Designing a nanobody against a HicB family antitoxin

The target is a type II toxin-antitoxin system HicB family antitoxin from Blautia obeum, possibly a single domain of it: MNYCIMMKYSAKENCYIVTVPDLPGCMADGKSPNEAYENVKNVIQEWIDTAMAAGRTIPEPSFGQDNF

The starting binder is a 113-residue nanobody (VHH): DVQLQASGGGSVQAGGSLRLSCVASQNIDFLFYLGWYRQVPGSQRERVALIQFGRIRYAGSVEGRFTISRDNAKNSIYLQMNNLKPEDSAVYYCRAIVDDDYWGQGTQVTVSS

Modelled complex:
């Protein structure tokens, strides 16, 4: 679970949208930052399970892996 | 190499209905993301509806009026649009994410008051 996530507030949708740069199409939203974060954790796991069922390679975390 | 062909657009009076279809050239059973977007000239594309792993989400402006669905046997996704309003006028694009990000060519929807 070392994937970087990107979260932004959408005023148009009045929600927080989270994407996962290393996993194409992996995204979630929520009415609060915590809700969006919990949702994206679930979607990451579903993304991985689907990719494995389809015989696809799971991308390694690479985006945003800078040292702090 | 997924090709998406969108259709079903047209002109309709306010309050009317249209059903958009999008046919994929390949099996869609293991897609990560299916969606419909729309664009008015001079604006960015905006998300209208999506299906992701059985989760369905709608833009607030269309919730309760639009329904996204899929038919895996026909490699198709649909957007049922009811109670159409002039502000729904746009070019509608289907999107699928498989191994890459694919977009259909668009279908025009025009709603007159």
């Amino acid at each position: 679970m070392n994937y970087c996530i990107m979260m932004k507030y959408s005023a148009k949708e009045n929600c927080y949208i989270v994407t996962v740069p290393d996993l194409p199409g992996c995204m979630a939203d929520g009415k609060s930052p915590n809700e969006a974060y919990e949702n994206v954790k679930n979607v990451i796991q579903e993304w991985i399970d689907t990719a494995m069922a389809a015989g696809r390679t799971i991308p390694e975390p690479s985006f945003g892996q800078d040292n702090f | 190499d997924v090709q998406l062909q969108a259709s079903g657009g047209g002109s309709v009076q306010a309050g009317g209905s249209l059903r958009l279809s999008c046919v994929a050239s390949q099996n869609i059973d293991f897609l990560f993301y299916l969606g419909w977007y729309r664009q008015v000239p001079g604006s960015q594309r905006e998300r209208v509806a999506l299906i992701q792993f059985g989760r369905i989400r709608y833009a607030g402006s269309v919730e309760g009026r639009f329904t996204i669905s899929r038919d895996n046997a026909k490699n198709s996704i649909y957007l049922q649009m009811n109670n159409l309003k002039p502000e729904d006028s746009a070019v509608y694009y289907c999107r699928a994410i498989v191994d890459d990000d694919y977009w259909g060519q668009g279908t025009q929807v025009t709603v007159s008051s």

Residues are numbered sequentially along each chain, not by an antibody scheme. The site on the target includes a helical face running from Val43 to Ala54, strand residues such as Met27 and Asp29, and loop residues at Ala11 to Glu13, Pro24 to Cys26 and Arg56. All structures and binding effects described here are computed predictions rather than laboratory measurements. Each trial makes one or more replacements in the parent, the best design up to that point.

Trial 1 makes p.Arg57Leu/p.Tyr58Ala/p.Ala59Lys in CDR2, and the model estimates that binding hardly changes. Binder Arg57 gives up its salt bridge with target Asp29, while Lys59 forms one with that same aspartate, where Ala59 only grazed target Glu13. Position 58 has no stable contact either way. One positive charge plausibly stands in for another. The parent stays.

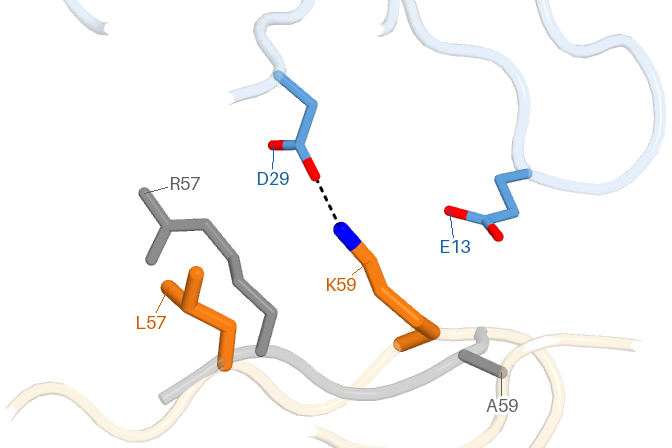
Replacements p.Arg57Leu and p.Ala59Lys near target Glu13 and Asp29, with old side chains in gray, new ones in orange and target residues in blue. Dashes in these pictures mark polar contacts in a single prediction; the text counts only contacts that most of the models share.

In trial 2, p.Phe30Thr in CDR1 is likely a wash. The binder's phenylalanine rests against target Ala54, whereas the smaller threonine just brushes target Arg56. In this pose the ring seems to contribute little, and the parent is kept.

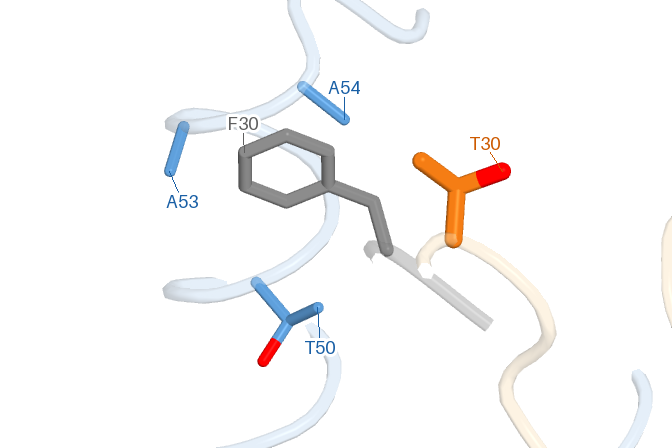
Replacement p.Phe30Thr beside target Thr50, Ala53 and Ala54.

In trial 3, with p.Phe32Thr/p.Ile97Val/p.Val98Thr included, the binder is predicted to outbind the parent by a wide margin. The pose shifts. In CDR1, Phe32 lay against target Trp47, Thr50, Ala51 and Arg56, but Thr32 has no lasting contact, and binder Leu31 now covers the first three. In CDR3, position 97 moves from target Pro24 and Gly25 to Met27, and position 98 exchanges a glancing touch on target Arg56 for a backbone-to-backbone hydrogen bond with Gly25.

Elsewhere, binder Asp29 gains a salt bridge with target Arg56, binder Phe30 extends onto target Thr50 and Arg56, and binder Arg57 loses its bridge to target Asp29. The gain probably reflects this reseating as a whole and cannot be assigned to one replacement. All three are carried forward.

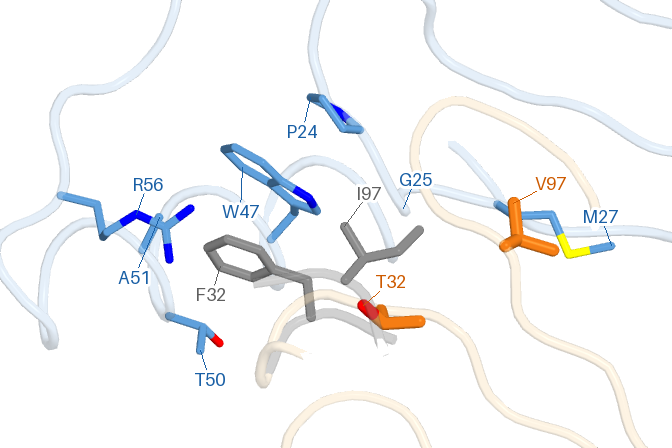
Replacements p.Phe32Thr and p.Ile97Val with target Pro24, Gly25, Met27, Trp47, Thr50, Ala51 and Arg56.

Trial 4 makes p.Leu31Gly in CDR1, and the interface is likely much poorer than the parent's. The model can no longer place the binder reliably. Glycine removes the side chain that covers target Trp47, Thr50 and Ala51 and also loosens the loop, and either effect could matter. Leu31 stays.

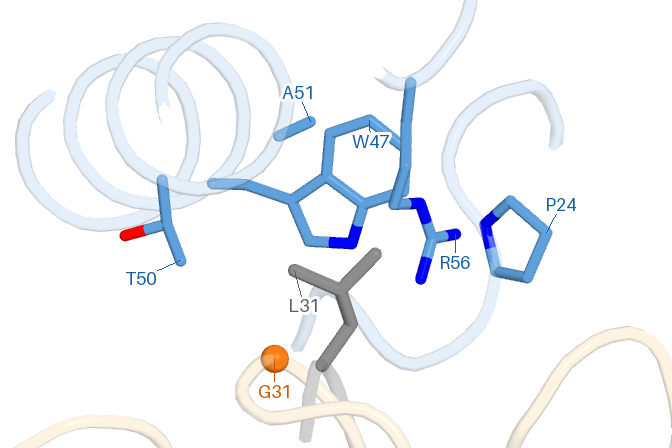
Replacement p.Leu31Gly against target Pro24, Trp47, Thr50, Ala51 and Arg56.

The binder bearing p.Asp29Phe/p.Thr98Ser/p.Asp99Asn, in trial 5, is expected to hold the target far less well than the parent. No dependable pose emerges. In the parent, binder Asp29 pairs with target Arg56, Thr98 bonds to the backbone of target Gly25, and Asp99 grazes target Pro24. Phenylalanine cannot form a salt bridge, which makes it a suspect, but this trial cannot separate the three changes. None is kept.

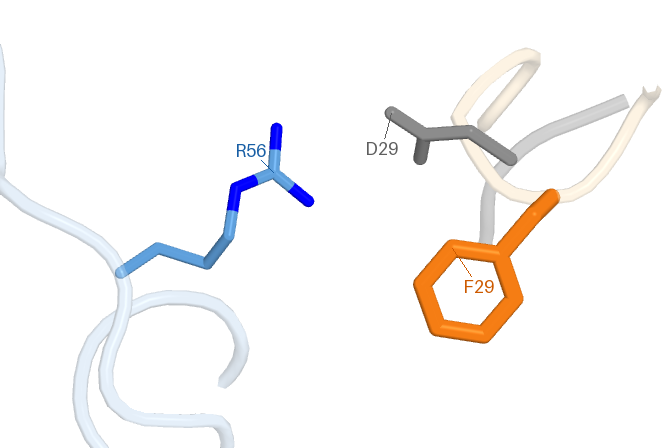
Replacement p.Asp29Phe near target Arg56, with the variant laid onto the parent's pose.

For trial 6, the model estimates that p.Tyr33Thr in CDR1 strengthens binding. The tyrosine leaned on target Met27, whereas the threonine makes hydrogen bonds to the backbone of target Gly25, one through its own backbone and one through its side chain. Binder Gln52 switches its hydrogen bond from the Gly25 backbone to that of Met27, binder Phe53 settles onto Gly25, and binder Gln44 loses a bond to target Ala11. Glycine leaves its backbone accessible, and a short hydroxyl side chain seems well suited to reaching it. This design becomes the parent.

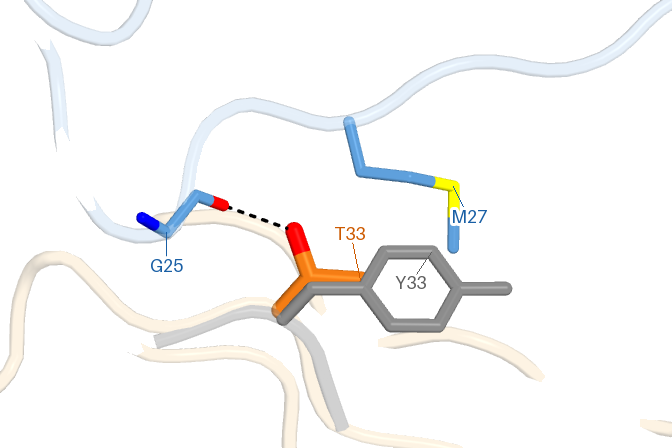
Replacement p.Tyr33Thr beside target Gly25 and Met27.

In trial 7, p.Arg57Ile in CDR2 probably makes no real difference to binding. The binder's arginine has had no stable partner since trial 3, and isoleucine finds none either, so there seems little to lose or gain. Arg57 remains.

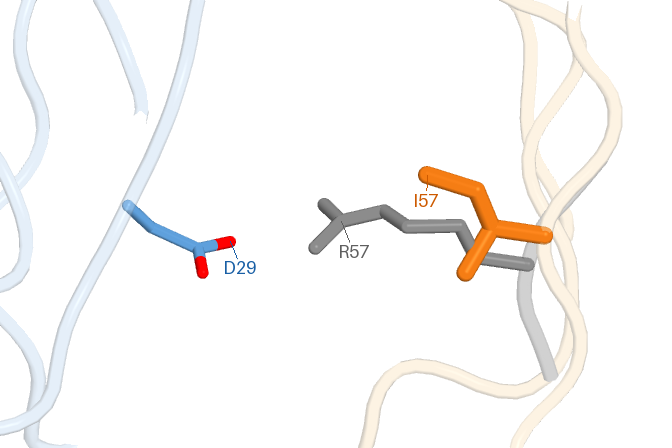
Replacement p.Arg57Ile near target Asp29.

With p.Phe30Asn/p.Leu31Val/p.Val97Ile in place, the binder of trial 8 is predicted to fall far short of the parent. Its position on the target becomes uncertain. Binder Phe30 and Leu31 together cover target Trp47, Thr50, Ala51, Ala54 and Arg56, and a polar asparagine with a shorter valine would probably cover them less well. The extra bulk at position 97, against target Met27, may also contribute. The set is dropped.

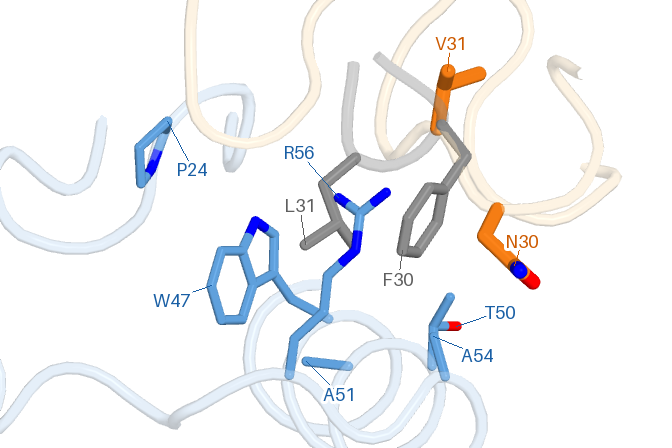
Replacements p.Phe30Asn and p.Leu31Val with target Pro24, Trp47, Thr50, Ala51, Ala54 and Arg56.

Trial 9 makes p.Thr98Gln in CDR3, giving an interface that is likely weaker than the parent's. Glutamine keeps the backbone hydrogen bond with target Gly25, and binder Thr33 even adds contact with target Met27. The contacts do not explain the decline. Thr98 stays.

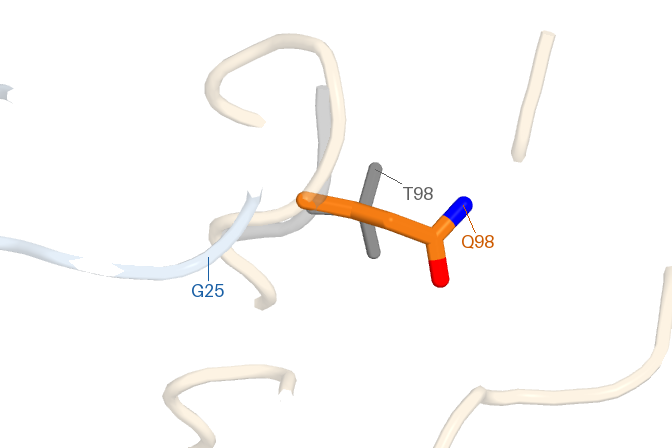
Replacement p.Thr98Gln beside target Gly25.

In trial 10, the binder carrying p.Asp29Ala/p.Thr33Ala/p.Val97Ile is expected to bind much more weakly than the parent. The model settles on no trustworthy pose. The alanines remove the charge that meets target Arg56 and the hydroxyl that reaches target Gly25, while isoleucine enlarges the residue on target Met27. Any of these could be responsible, and none is adopted.

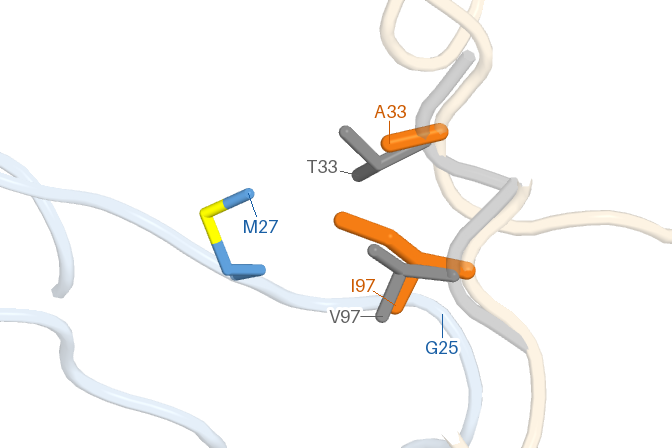
Replacements p.Thr33Ala and p.Val97Ile near target Gly25 and Met27, with the variant laid onto the parent's pose.

In trial 11, the model estimates that p.Asp29Tyr in CDR1 sharply reduces binding. Again there is no reliable pose, and here the binder's position 29 is changed alone. Tyrosine is bulky and uncharged, so it cannot reproduce the salt bridge with target Arg56. Losing that bridge would also fit the phenylalanine and alanine variants. Asp29 is retained.

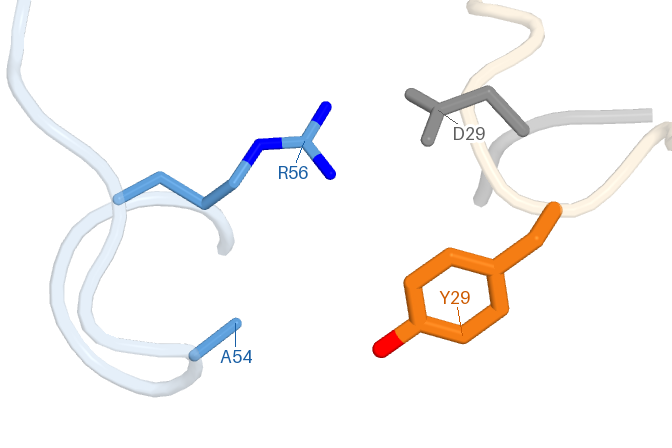
Replacement p.Asp29Tyr near target Ala54 and Arg56, with the variant laid onto the parent's pose.

In trial 12, p.Arg55His in CDR2 is likely an improvement. Binder Arg55 both lay against target Glu46 and formed a salt bridge with it. Histidine keeps the packing, and the previously idle binder Arg57 takes over the bridge. The two jobs may be done better by two residues than by one. His55 joins the parent.

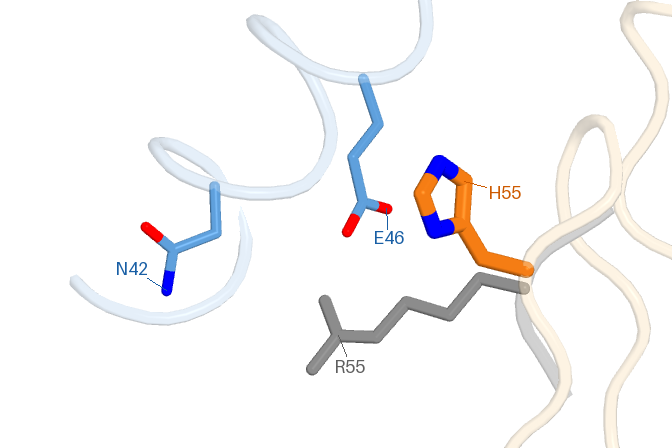
Replacement p.Arg55His beside target Asn42 and Glu46.

Trial 13 returns to p.Phe30Thr, and with it the binder is predicted to underperform the parent severely. No convincing pose is found. The same replacement was neutral in trial 2, when the binder's ring touched only target Ala54, but since the pose shifted it spans Thr50, Ala54 and Arg56, probably too much surface for threonine to cover. A position's tolerance therefore needs rechecking whenever the pose moves. Phe30 stays.

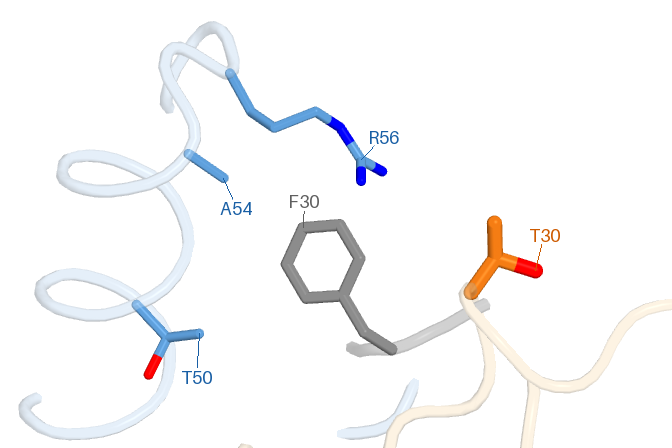
Replacement p.Phe30Thr near target Thr50, Ala54 and Arg56, with the variant laid onto the parent's pose.

Trial 14 repeats p.Asp29Tyr on the present parent, and the interface is likely far weaker. As in trial 11, the binder loses the carboxylate that pairs with target Arg56 and cannot be placed with confidence. The change in CDR2 does not appear to make that pairing dispensable, and the aspartate is kept.

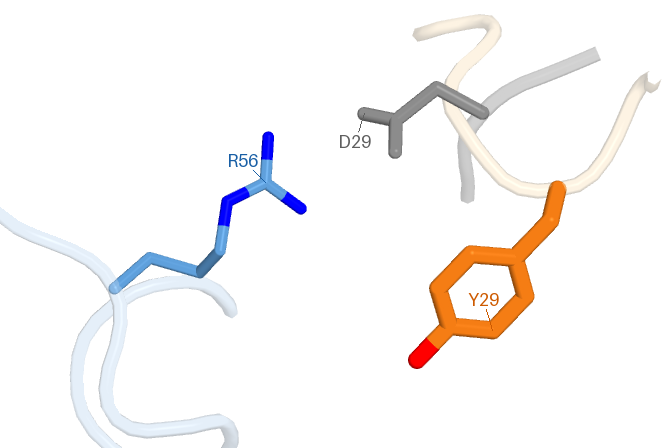
Replacement p.Asp29Tyr near target Arg56, with the variant laid onto the parent's pose.

The binder bearing p.Arg95Glu in CDR3, in trial 15, is expected to stick far less well than the parent. Binder Arg95 forms a salt bridge with target Glu13, whereas glutamate makes no lasting contact and is presumably repelled. The effects spread: binder Thr33 adds contact with target Met27 but loses its backbone-to-backbone bond with Gly25, binder Phe53 lifts off Gly25, and binder Arg57 parts from target Glu46. Arg95 remains.

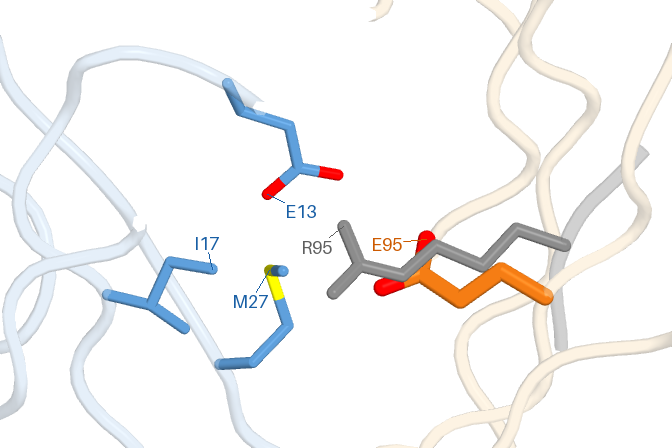
Replacement p.Arg95Glu with target Glu13, Ile17 and Met27.

For trial 16, the model estimates that p.Phe53Trp in CDR2 weakens binding. Tryptophan keeps the phenylalanine's contacts with target Gly25, Val43, Glu46, Trp47 and Thr50 and adds Cys26. However, binder Thr33 loses its backbone-to-backbone bond with Gly25 while picking up contact with Met27. The larger ring may wedge the two backbones apart, costing more than the added packing returns. Phe53 stays.

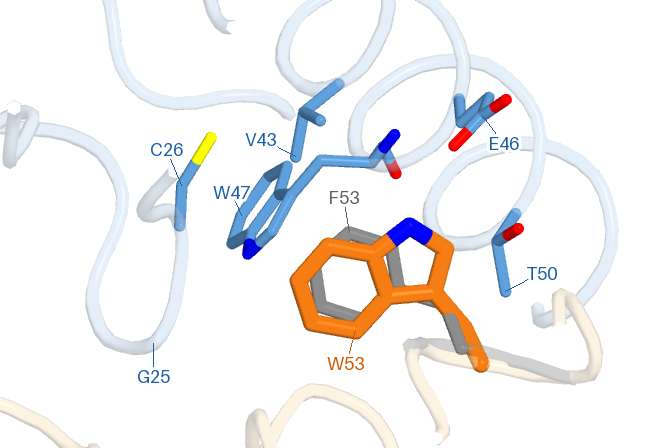
Replacement p.Phe53Trp among target Gly25, Cys26, Val43, Glu46, Trp47 and Thr50.

In trial 17, p.Thr33Leu in CDR1 is likely a major setback. Leucine lies against target Gly25 and Met27 but makes neither of threonine's hydrogen bonds, and the pose shifts. In the binder's framework, Gln44 leaves target Asn14 and Arg45 loses its backbone bond with target Lys12. New contacts, from binder Glu46 to target Lys12 and from binder Arg47 to target Glu13 and Ile17, apparently do not compensate. Thr33 is kept.

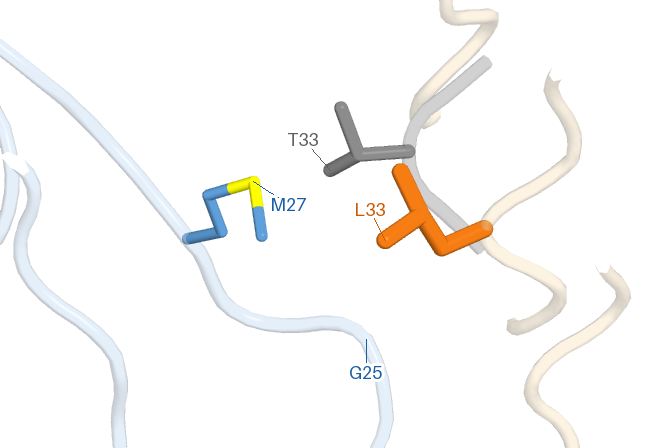
Replacement p.Thr33Leu beside target Gly25 and Met27.

With p.Thr33Arg, in trial 18, the binder is predicted to trail the parent by a long way. Arginine packs against target Met27, hydrogen bonds to its backbone and forms a salt bridge with target Asp29. Yet the bonds to Gly25 vanish, binder Leu31 loses target Ala51, and binder Arg45 loses its backbone bond with target Lys12. Tyrosine, leucine and arginine all suggest that a large residue here prevents a close approach to Gly25, whatever else it offers. The parent stands.

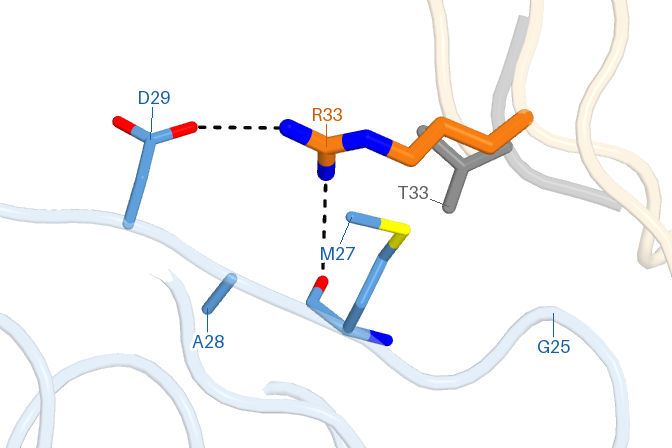
Replacement p.Thr33Arg with target Gly25, Met27, Ala28 and Asp29.

The best design overall is that of trial 12, which carries p.Phe32Thr/p.Tyr33Thr/p.Arg55His/p.Ile97Val/p.Val98Thr. It has a confidently modelled interface and is predicted to bind far better than the starting nanobody: DVQLQASGGGSVQAGGSLRLSCVASQNIDFLTTLGWYRQVPGSQRERVALIQFGHIRYAGSVEGRFTISRDNAKNSIYLQMNNLKPEDSAVYYCRAVTDDDYWGQGTQVTVSS

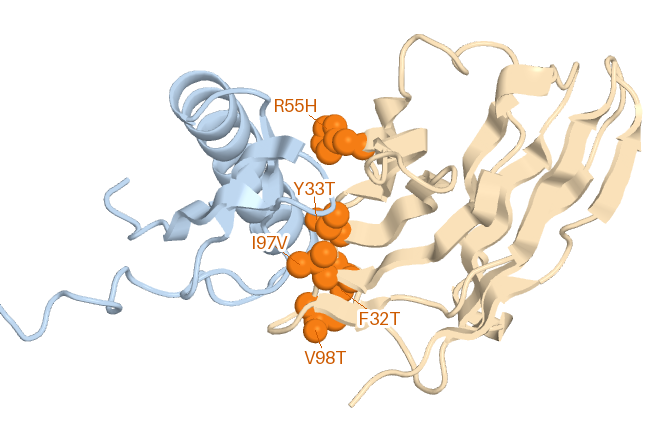
The final complex, with the target in pale blue, the binder in pale orange and the side chains that differ from the start as orange spheres.

Against this target, the predictions favor nonpolar cover for the helical face around Trp47 and Thr50, supplied by binder Phe30, Leu31 and Phe53. They also favor close hydrogen bonding to the backbone of target Gly25, with threonine at binder positions 33 and 98. Binder Val97 and Gln52 meet target Met27 alongside, though neither is tested alone.

Around this core, the predictions favor complementary charges: binder Asp29 for target Arg56, and binder Arg95 for target Glu13. Target Glu46 is served by binder His55 for packing and Arg57 for charge. The framework adds Arg47 against target Asp29, and Gln44 and Arg45 along target Lys12 to Asn14, all untested by replacement.

In the final pose, the changes to avoid are shrinking binder residues 30 or 31, enlarging 33 or 53, putting glutamine at 98, removing the charge at 29 and reversing it at 95. Above all, the predictions disfavor extra side-chain contacts gained at the cost of the backbone bonds to target Gly25.